Side-chain substitutions in a minibinder against an Oscillibacter DUF3848 protein

A tryptophan near the end of a helix was the most distinctive residue of the site on this target, a DUF3848 domain-containing protein from Oscillibacter. Two helices of an 85-residue minibinder met at its broad indole ring. All structures and binding effects described here were predicted by a model, and none was measured in an experiment.

The target sequence, which may be one domain of the protein, was: MAWTAVHEKLLEKVNQEMDVYARSMWDLPGHAVFGKADEIAAMGFCCNQLVGHLHDYSMKSVELLLQYEKPLETVCCHWMAEQGVDLEAEFDHVFREWGYEEPESGMDVPGMS

The starting binder was: SQTREELAEEVIRLGEEKAEEAMRRFGLSYRILAVDSRGKRYVAYAPSRRLAEALTYALAVVLGMSTSEIANFVRKAEIELLRKP

Structure prediction before any mutation:
């Protein structure tokens, strides 16, 4: 998959979103952060997975994610709804199951879920 | 930065408190050994493996690590089951 300007744009957006999220944790008391440990882990895990696999995603998938105001939160919410904090589950499976990335078949069918 | 470290220390203390309770009640707890990119070592505890894994991420985020630093911190972390003697 060729790295394009939209890949760079999504990378910057996801990293900025994670930075804003992390800064919001710094304003919380320790017991609130402790109570959010599962959420924080899901955000951190999803961020790592998105960033680490971004070079493998098609331009269509990247453009789709860029349409969301908060792409990281969107992916993370889907992850938590399906997997919770099972950090051993295969991220790529969830990513494709919800239509964020389609197999490289060449024919794109309207079917965003 | 001192605010981040103070927050991390409080999160670690709360995890230790819950881990001590779990050790008293169930005879089991978990120890997290982690190291950041500067070589600083962290020792933390949790009442379950699931929470130990979550806390490792939470600590990295609270400490303000970058995405790549979080990945390395979590990958290098060791979680050990502790049993009551």

The tryptophan was target Trp26. The binder's first helix rested on it through Arg4 and Leu7, then continued across target Gly30, His31, Val33 and Phe34. The second helix covered target Ala37, Ile40, Ala41, Gly44 and Phe45, with a salt bridge from binder Arg50 to target Asp38 and a hydrogen bond from the backbone of binder Val62 to Trp26. From the third helix, Thr67 reached target Asn15, Cys47, Asn48 and Val51. Each design carried one substitution in the binder and was compared with the baseline, meaning the best design up to that point.

I70M, in the third helix, was predicted to strengthen binding. The isoleucine had only grazed target Asn48, whereas the methionine lay against Gly44. A glycine leaves a shallow hollow on a helix, and a long, flexible side chain probably reached it more easily than a branched one. The backbone of binder Val61 also gained a hydrogen bond to target Trp26, although binder Ala58, Val61 and Thr67 lost contact with target Ala37, Met18 and Asn48, respectively. Met70 entered the baseline.

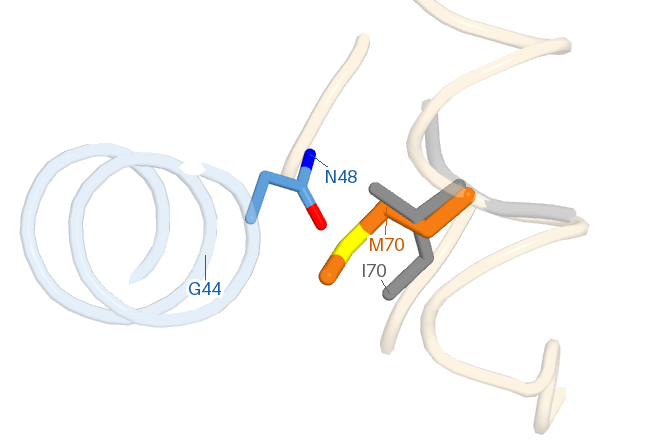
I70M near target Gly44 and Asn48, with the old side chain in gray, the new one in orange and target residues in blue. Throughout, dashed lines are the polar contacts of just the one model drawn; the discussion ignores those that don't recur across predictions.

With A54Y, in the second helix, the modelled interaction got weaker. The alanine had touched target Ala37 alone, and the tyrosine spread over Asp38 and Ala41 as well. Binder Val61 recovered its contact with target Met18 but lost its hydrogen bond to Trp26. The wider coverage brought no benefit, perhaps because a large, rigid ring was hard to accommodate between closely spaced helices.

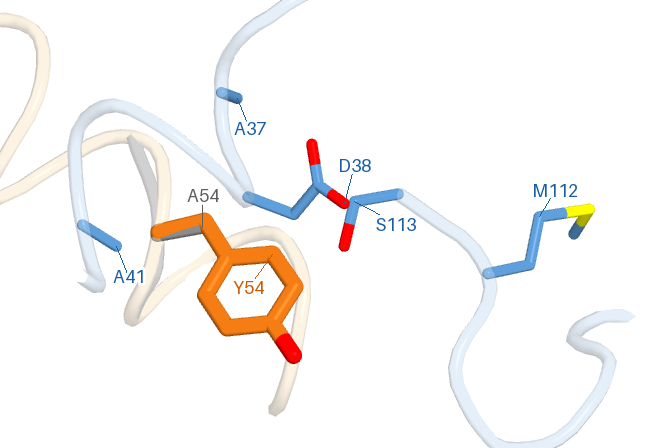
A54Y with target Ala37, Asp38 and Ala41, the old binder overlaid on the new pose.

Y57E, also in the second helix, was expected to reduce affinity sharply. The tyrosine had stretched across target Ala41, Gly44 and Phe45, and the glutamate kept only Ala41. Among several smaller rearrangements, binder Val61 lost its bond to target Trp26 and binder Thr67 left Cys47. The likely cause was the exchange of an aromatic ring, well matched to this flat, nonpolar patch, for a carboxylate that covered less of it and was costly to take out of water.

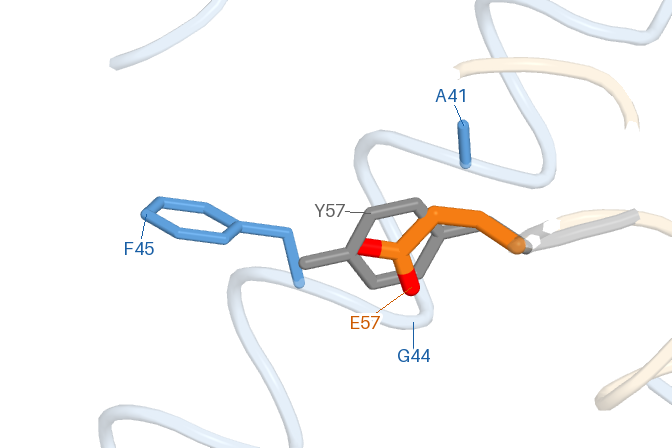
Y57E with target Ala41, Gly44 and Phe45, the old binder overlaid on the new pose.

L7Q, in the first helix, left predicted binding about the same. The leucine had sat against target Trp26 and Val33. The glutamine stayed on Trp26, gave up Val33 and hydrogen-bonded to the backbone of target Met25 and Leu28. Meanwhile, binder Gln2 lost the bonds it made in the baseline to the backbone of target Trp26 and Leu28. One set of polar contacts seemed to have replaced another, and the baseline kept Leu7.

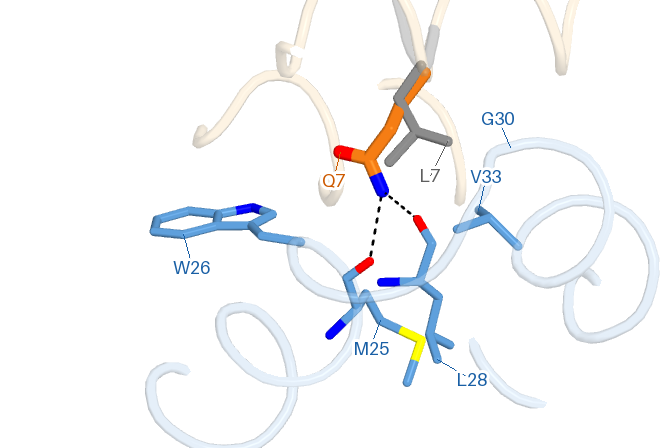
L7Q with target Met25, Trp26, Leu28 and Val33, the old binder overlaid on the new pose.

A58H made the design much less likely to bind, by the model. The alanine, in the second helix, had pointed at target Ile40. The histidine variant could not be placed on the target with confidence, so its contacts could not be read. A polar ring was plausibly too bulky for this enclosed, hydrophobic part of the interface.

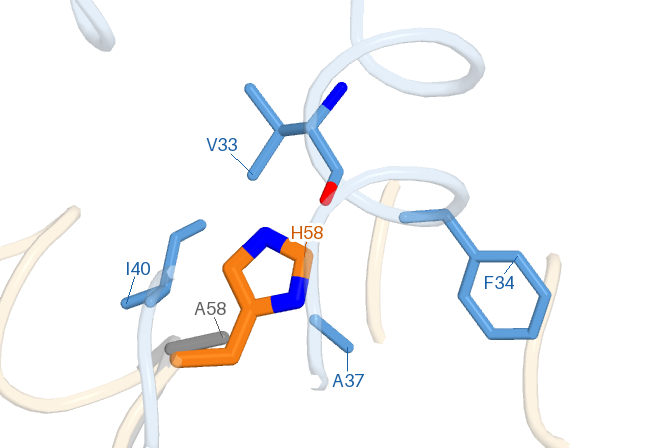
A58H overlaid on the earlier design's pose, with target Val33, Phe34, Ala37 and Ile40.

G15L, in the first helix, was predicted to destabilize the complex severely. The glycine had made only faint contact with target Phe34. The leucine pressed against that ring, and the binder moved to a different pose. Binder Gln2 lost its bonds to the target backbone and binder Leu14 left target His31, while the second helix picked up contacts with target Met18, Ala41 and Asn48. The absence of a side chain had probably been what allowed the first helix to settle around Phe34.

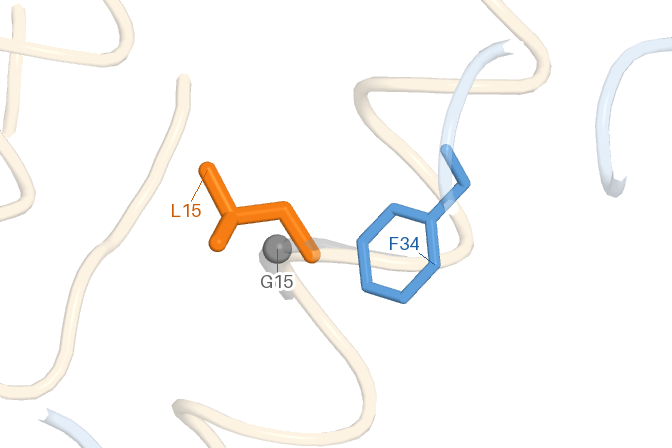
G15L beside target Phe34, the old binder overlaid on the new pose.

The modelled interaction got far weaker with L7W. The leucine had fitted against target Trp26 and Val33, but with tryptophan there the model found no reliable arrangement of the complex. Since the position had accepted glutamine, excess bulk next to the target's own tryptophan was the most plausible explanation.

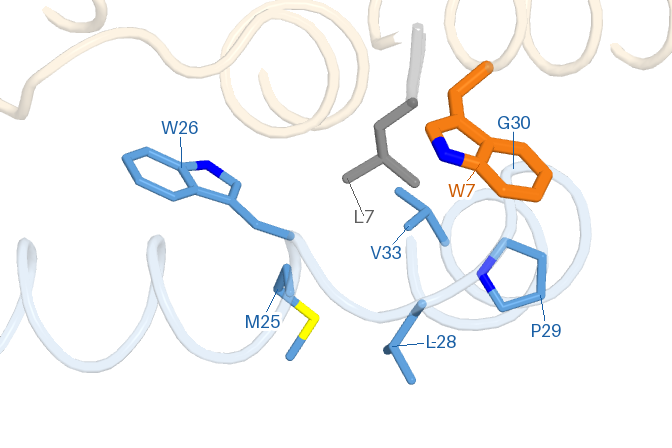
L7W with target Met25, Trp26, Leu28, Pro29, Gly30 and Val33.

L51A, in the second helix, was expected to reduce affinity. The leucine had lightly brushed target Phe34 and Ala37, and the alanine made no lasting contact with the target. So small a change in contacts did not fully explain the result. The leucine may have helped shield the hydrophobic patch from water or supported the binder's own fold.

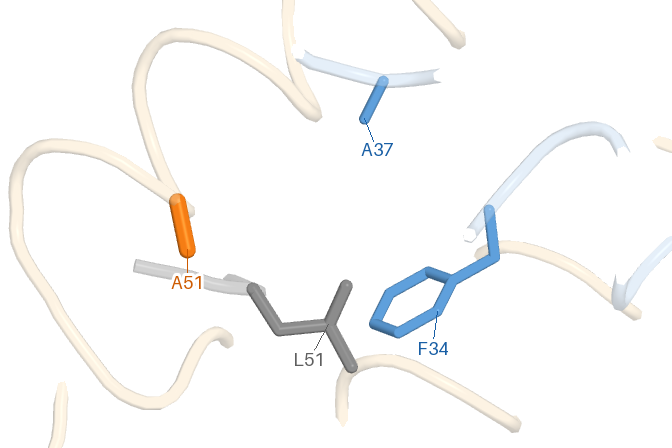
L51A near target Phe34 and Ala37.

L14I, in the first helix, was about as likely to bind as the baseline, by the model. The isoleucine kept the leucine's contacts with target His31 and Phe34 and added Gly30. Binder Leu51 closed in on target Phe34, and binder Val61 gained Met18 while losing its bond to Trp26. The two side chains, alike in size and hydrophobicity, appeared to serve equally well, and Leu14 stayed.

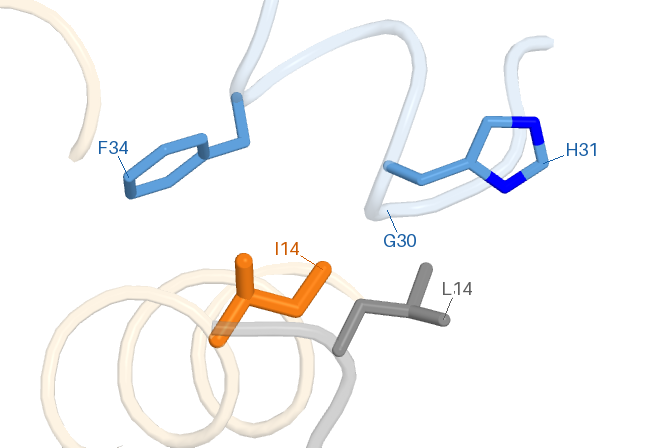
L14I with target Gly30, His31 and Phe34.

A54I had little effect on predicted affinity. Like the earlier tyrosine, the isoleucine extended the alanine's contact with target Ala37 to Asp38 and Ala41, and binder Val61 again lost its bond to target Trp26. This time binder Ala58 also regained target Ala37, and Val61 touched Tyr21 as well as Met18. Position 54 seemed to tolerate a compact aliphatic group better than a ring, without rewarding the extra surface. The baseline kept the alanine.

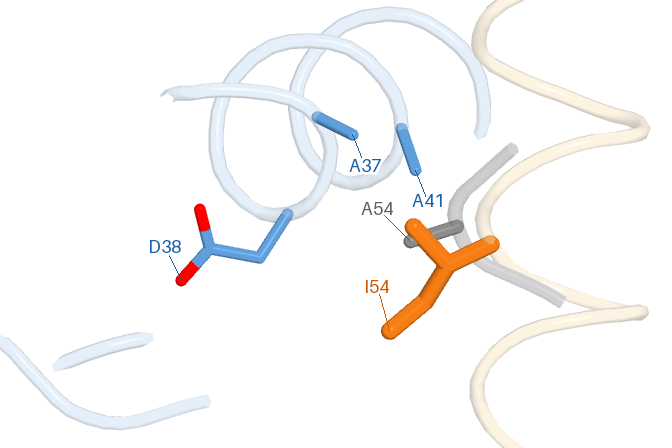
A54I with target Ala37, Asp38 and Ala41.

G15H was predicted to weaken binding greatly. The histidine lay against target Phe34, which the glycine had scarcely reached. Binder Leu55 lost its own contact with that ring, and binder Val61 lost its bond to target Trp26 while gaining Met18. An aliphatic side chain and a polar aromatic one had now fared similarly here, which pointed to a lack of room more than to any particular chemistry.

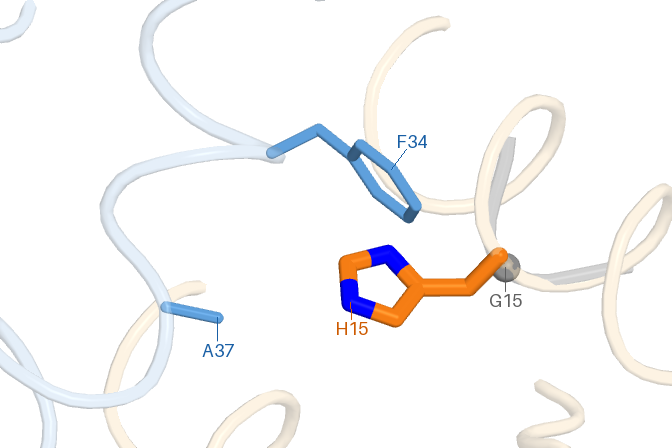
G15H with target Phe34 and Ala37, the old binder overlaid on the new pose.

T67V, in the third helix, was expected to enhance affinity. The threonine had hydrogen-bonded to target Asn15 while resting on Cys47 and Val51. Valine, nearly the same shape but with a methyl in place of the hydroxyl, kept the nonpolar contacts and gave up the bond. Those hydrophobic neighbors probably suited the methyl better. The interface also widened, with binder Arg50 reaching target Val85 and binder Tyr57 reaching Leu87, though binder Glu53 came close to the like charge of target Glu88. Val67 joined Met70 in the baseline.

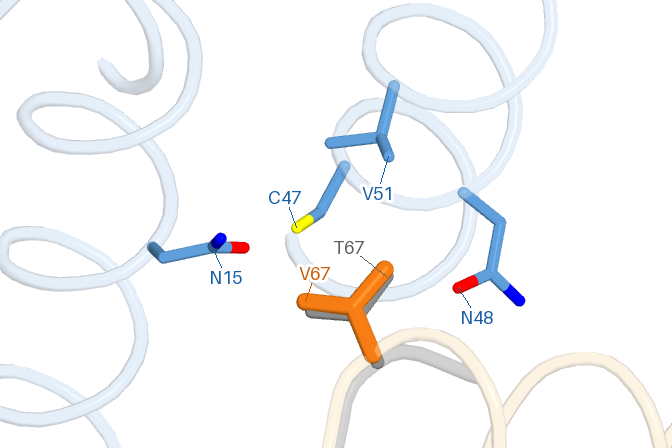
T67V with target Asn15, Cys47, Asn48 and Val51.

The modelled interaction was essentially unchanged by K84R, in the binder's C-terminal tail. Neither the lysine nor the arginine kept a consistent contact with the target. That fitted a swap that preserved charge away from the interface, and the substitution was not carried forward.

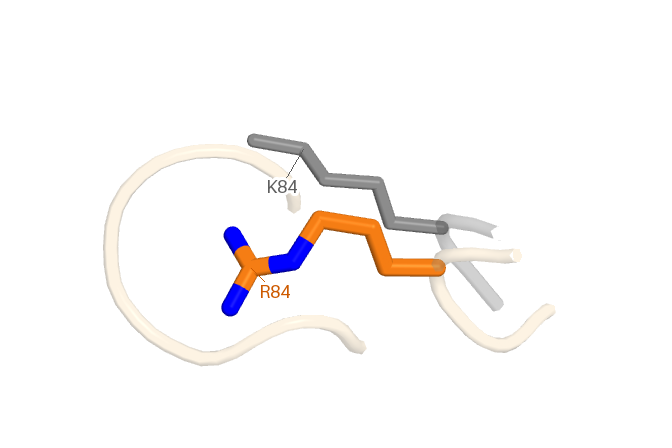
K84R, with no target residue close enough to be drawn.

R4W, near the start of the first helix, was predicted to destabilize the complex. Arginine and tryptophan both lay against target Trp26, but in the variant binder Gln2 lost its hydrogen bond to that residue's backbone. A flexible, positively charged side chain can sit favorably on an indole while staying partly in water. The stiffer ring may have fitted less well and disturbed the binder's N-terminus.

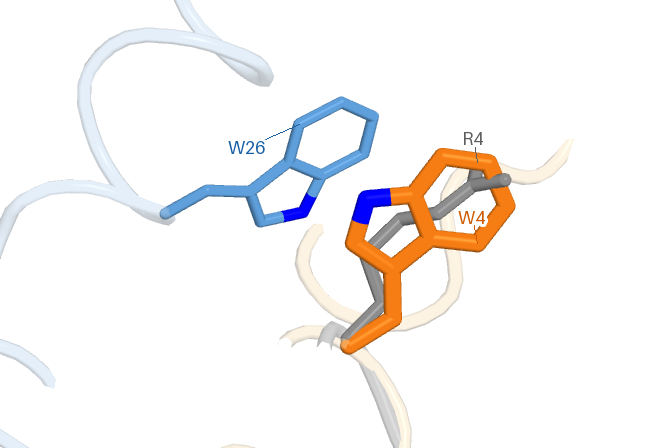
R4W beside target Trp26.

L14I, repeated on the baseline that now carried Val67, again made no appreciable difference to predicted binding. The isoleucine added target Gly30 to the leucine's contacts with His31 and Phe34, and binder Leu51 once more settled against Phe34. This supported the view that the position accepted either isomer, and the leucine was retained.

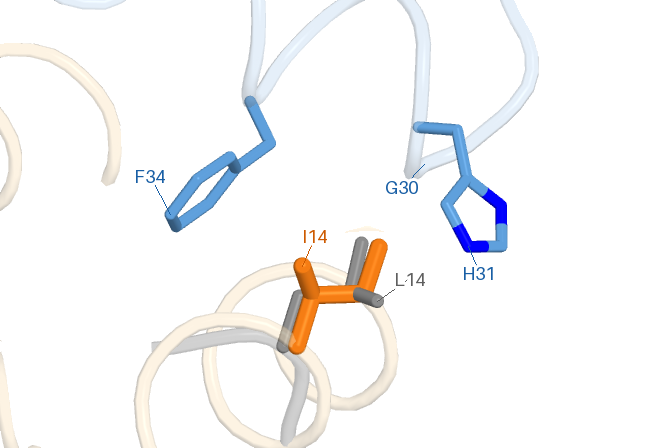
L14I in the Val67 baseline, with target Gly30, His31 and Phe34.

M70Y made the design less likely to bind, by the model. The methionine lay against both target Gly44 and Asn48 in this baseline. The tyrosine stayed on Gly44 and hydrogen-bonded to its backbone, but lost Asn48. A helical backbone already has its own hydrogen-bonding partners, so the new bond may have been worth little. Taken with the original isoleucine, this suggested that the shallow surface was best followed by a flexible, unbranched chain.

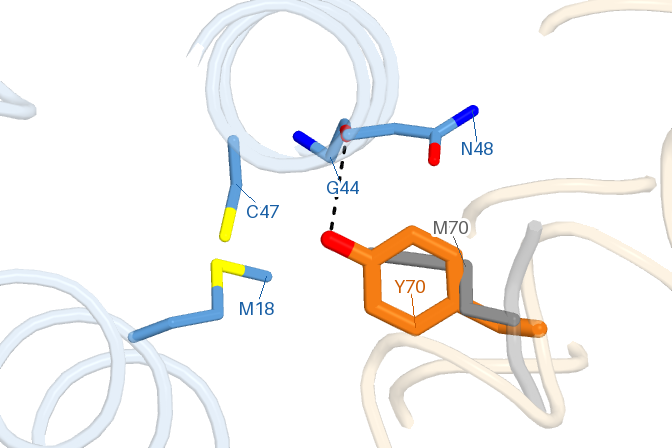
M70Y with target Met18, Gly44, Cys47 and Asn48.

With A58V, the modelled interaction got stronger. The alanine had touched only target Ile40, and the valine touched Ala37 as well, with no contacts lost elsewhere. Set beside the histidine result, this implied a small hydrophobic gap with room for an extra pair of methyl groups but not for a polar ring. Val58 was added to the baseline.

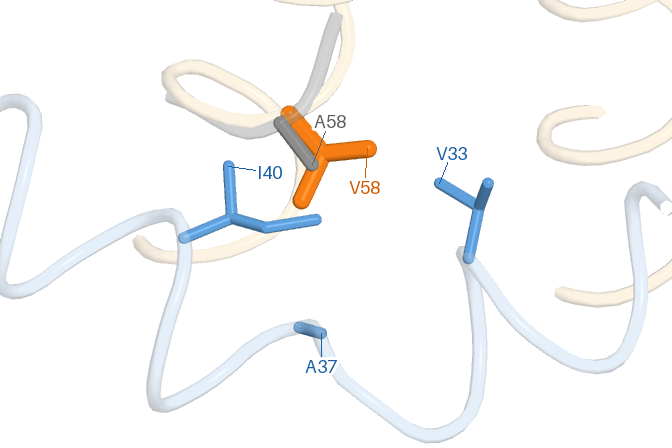
A58V with target Val33, Ala37 and Ile40.

Q2V, in the binder's N-terminal tail, was predicted to leave the complex about as stable as before. The glutamine had hydrogen-bonded to the backbone of target Trp26 and Leu28, whereas the valine had no persistent partner. Binder Val61 also lost contact with target Met18. Exposed bonds from a mobile tail compete with water and probably contributed little, so their loss in earlier designs was unlikely to explain those outcomes alone. Gln2 remained.

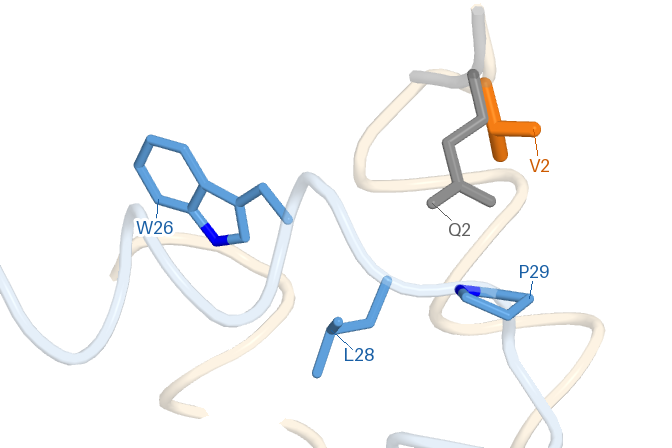
Q2V near target Trp26, Leu28 and Pro29.

L7F was expected to reduce affinity. The phenylalanine kept the leucine's contacts with target Trp26 and Val33 and added Met25 and Gly30. However, binder Val11 came off target Val33 and binder Gln2 lost its backbone partners, while binder Val61 and Val67 made new contacts with the target helix bearing Asn15, Met18 and Met25. The ring may have wedged the first helix outward. That fitted a size limit at position 7, where glutamine was tolerated, phenylalanine was worse and tryptophan far worse.

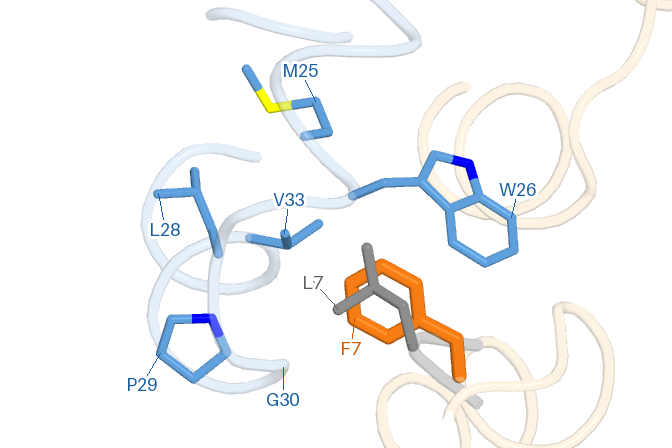
L7F with target Met25, Trp26, Gly30 and Val33.

The best design overall combined I70M, T67V and A58V. It was predicted to bind far more strongly than the starting binder, and its interface was modelled with confidence.

Its sequence was: SQTREELAEEVIRLGEEKAEEAMRRFGLSYRILAVDSRGKRYVAYAPSRRLAEALTYVLAVVLGMSVSEMANFVRKAEIELLRKP

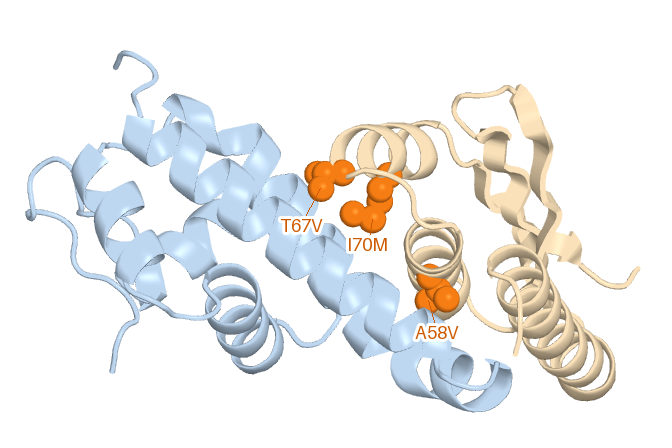
The whole final complex, with the target in pale blue, the binder in pale orange and the side chains that differ from the start as orange spheres.

The predictions favored a closely fitted, mostly nonpolar binder face, carried by the second helix and the start of the third. They favored the aromatic Tyr57 across target Ala41, Gly44 and Phe45, the small branched Val58 against Ala37 and Ile40, the nonpolar Val67 on Cys47 and Val51, and the flexible Met70 over Gly44 and Asn48. Binder Leu51 was worth keeping despite its light contact. The salt bridge from binder Arg50 to target Asp38 and the backbone bonds from binder Val61 and Val62 to target Trp26 were present in the best design, but were never tested directly.

Along the first helix, the predictions favored Arg4 and a medium-sized residue at position 7 beside target Trp26, and leucine or isoleucine at 14 with glycine at 15 beside target Phe34. They argued against charge in place of the ring at binder position 57, sizeable side chains at 15, and rings at 4, 7, 54, 58 and 70. Extra contacts or hydrogen bonds were a poor guide on their own, and the predicted gains came from modest hydrophobic side chains that suited the space available.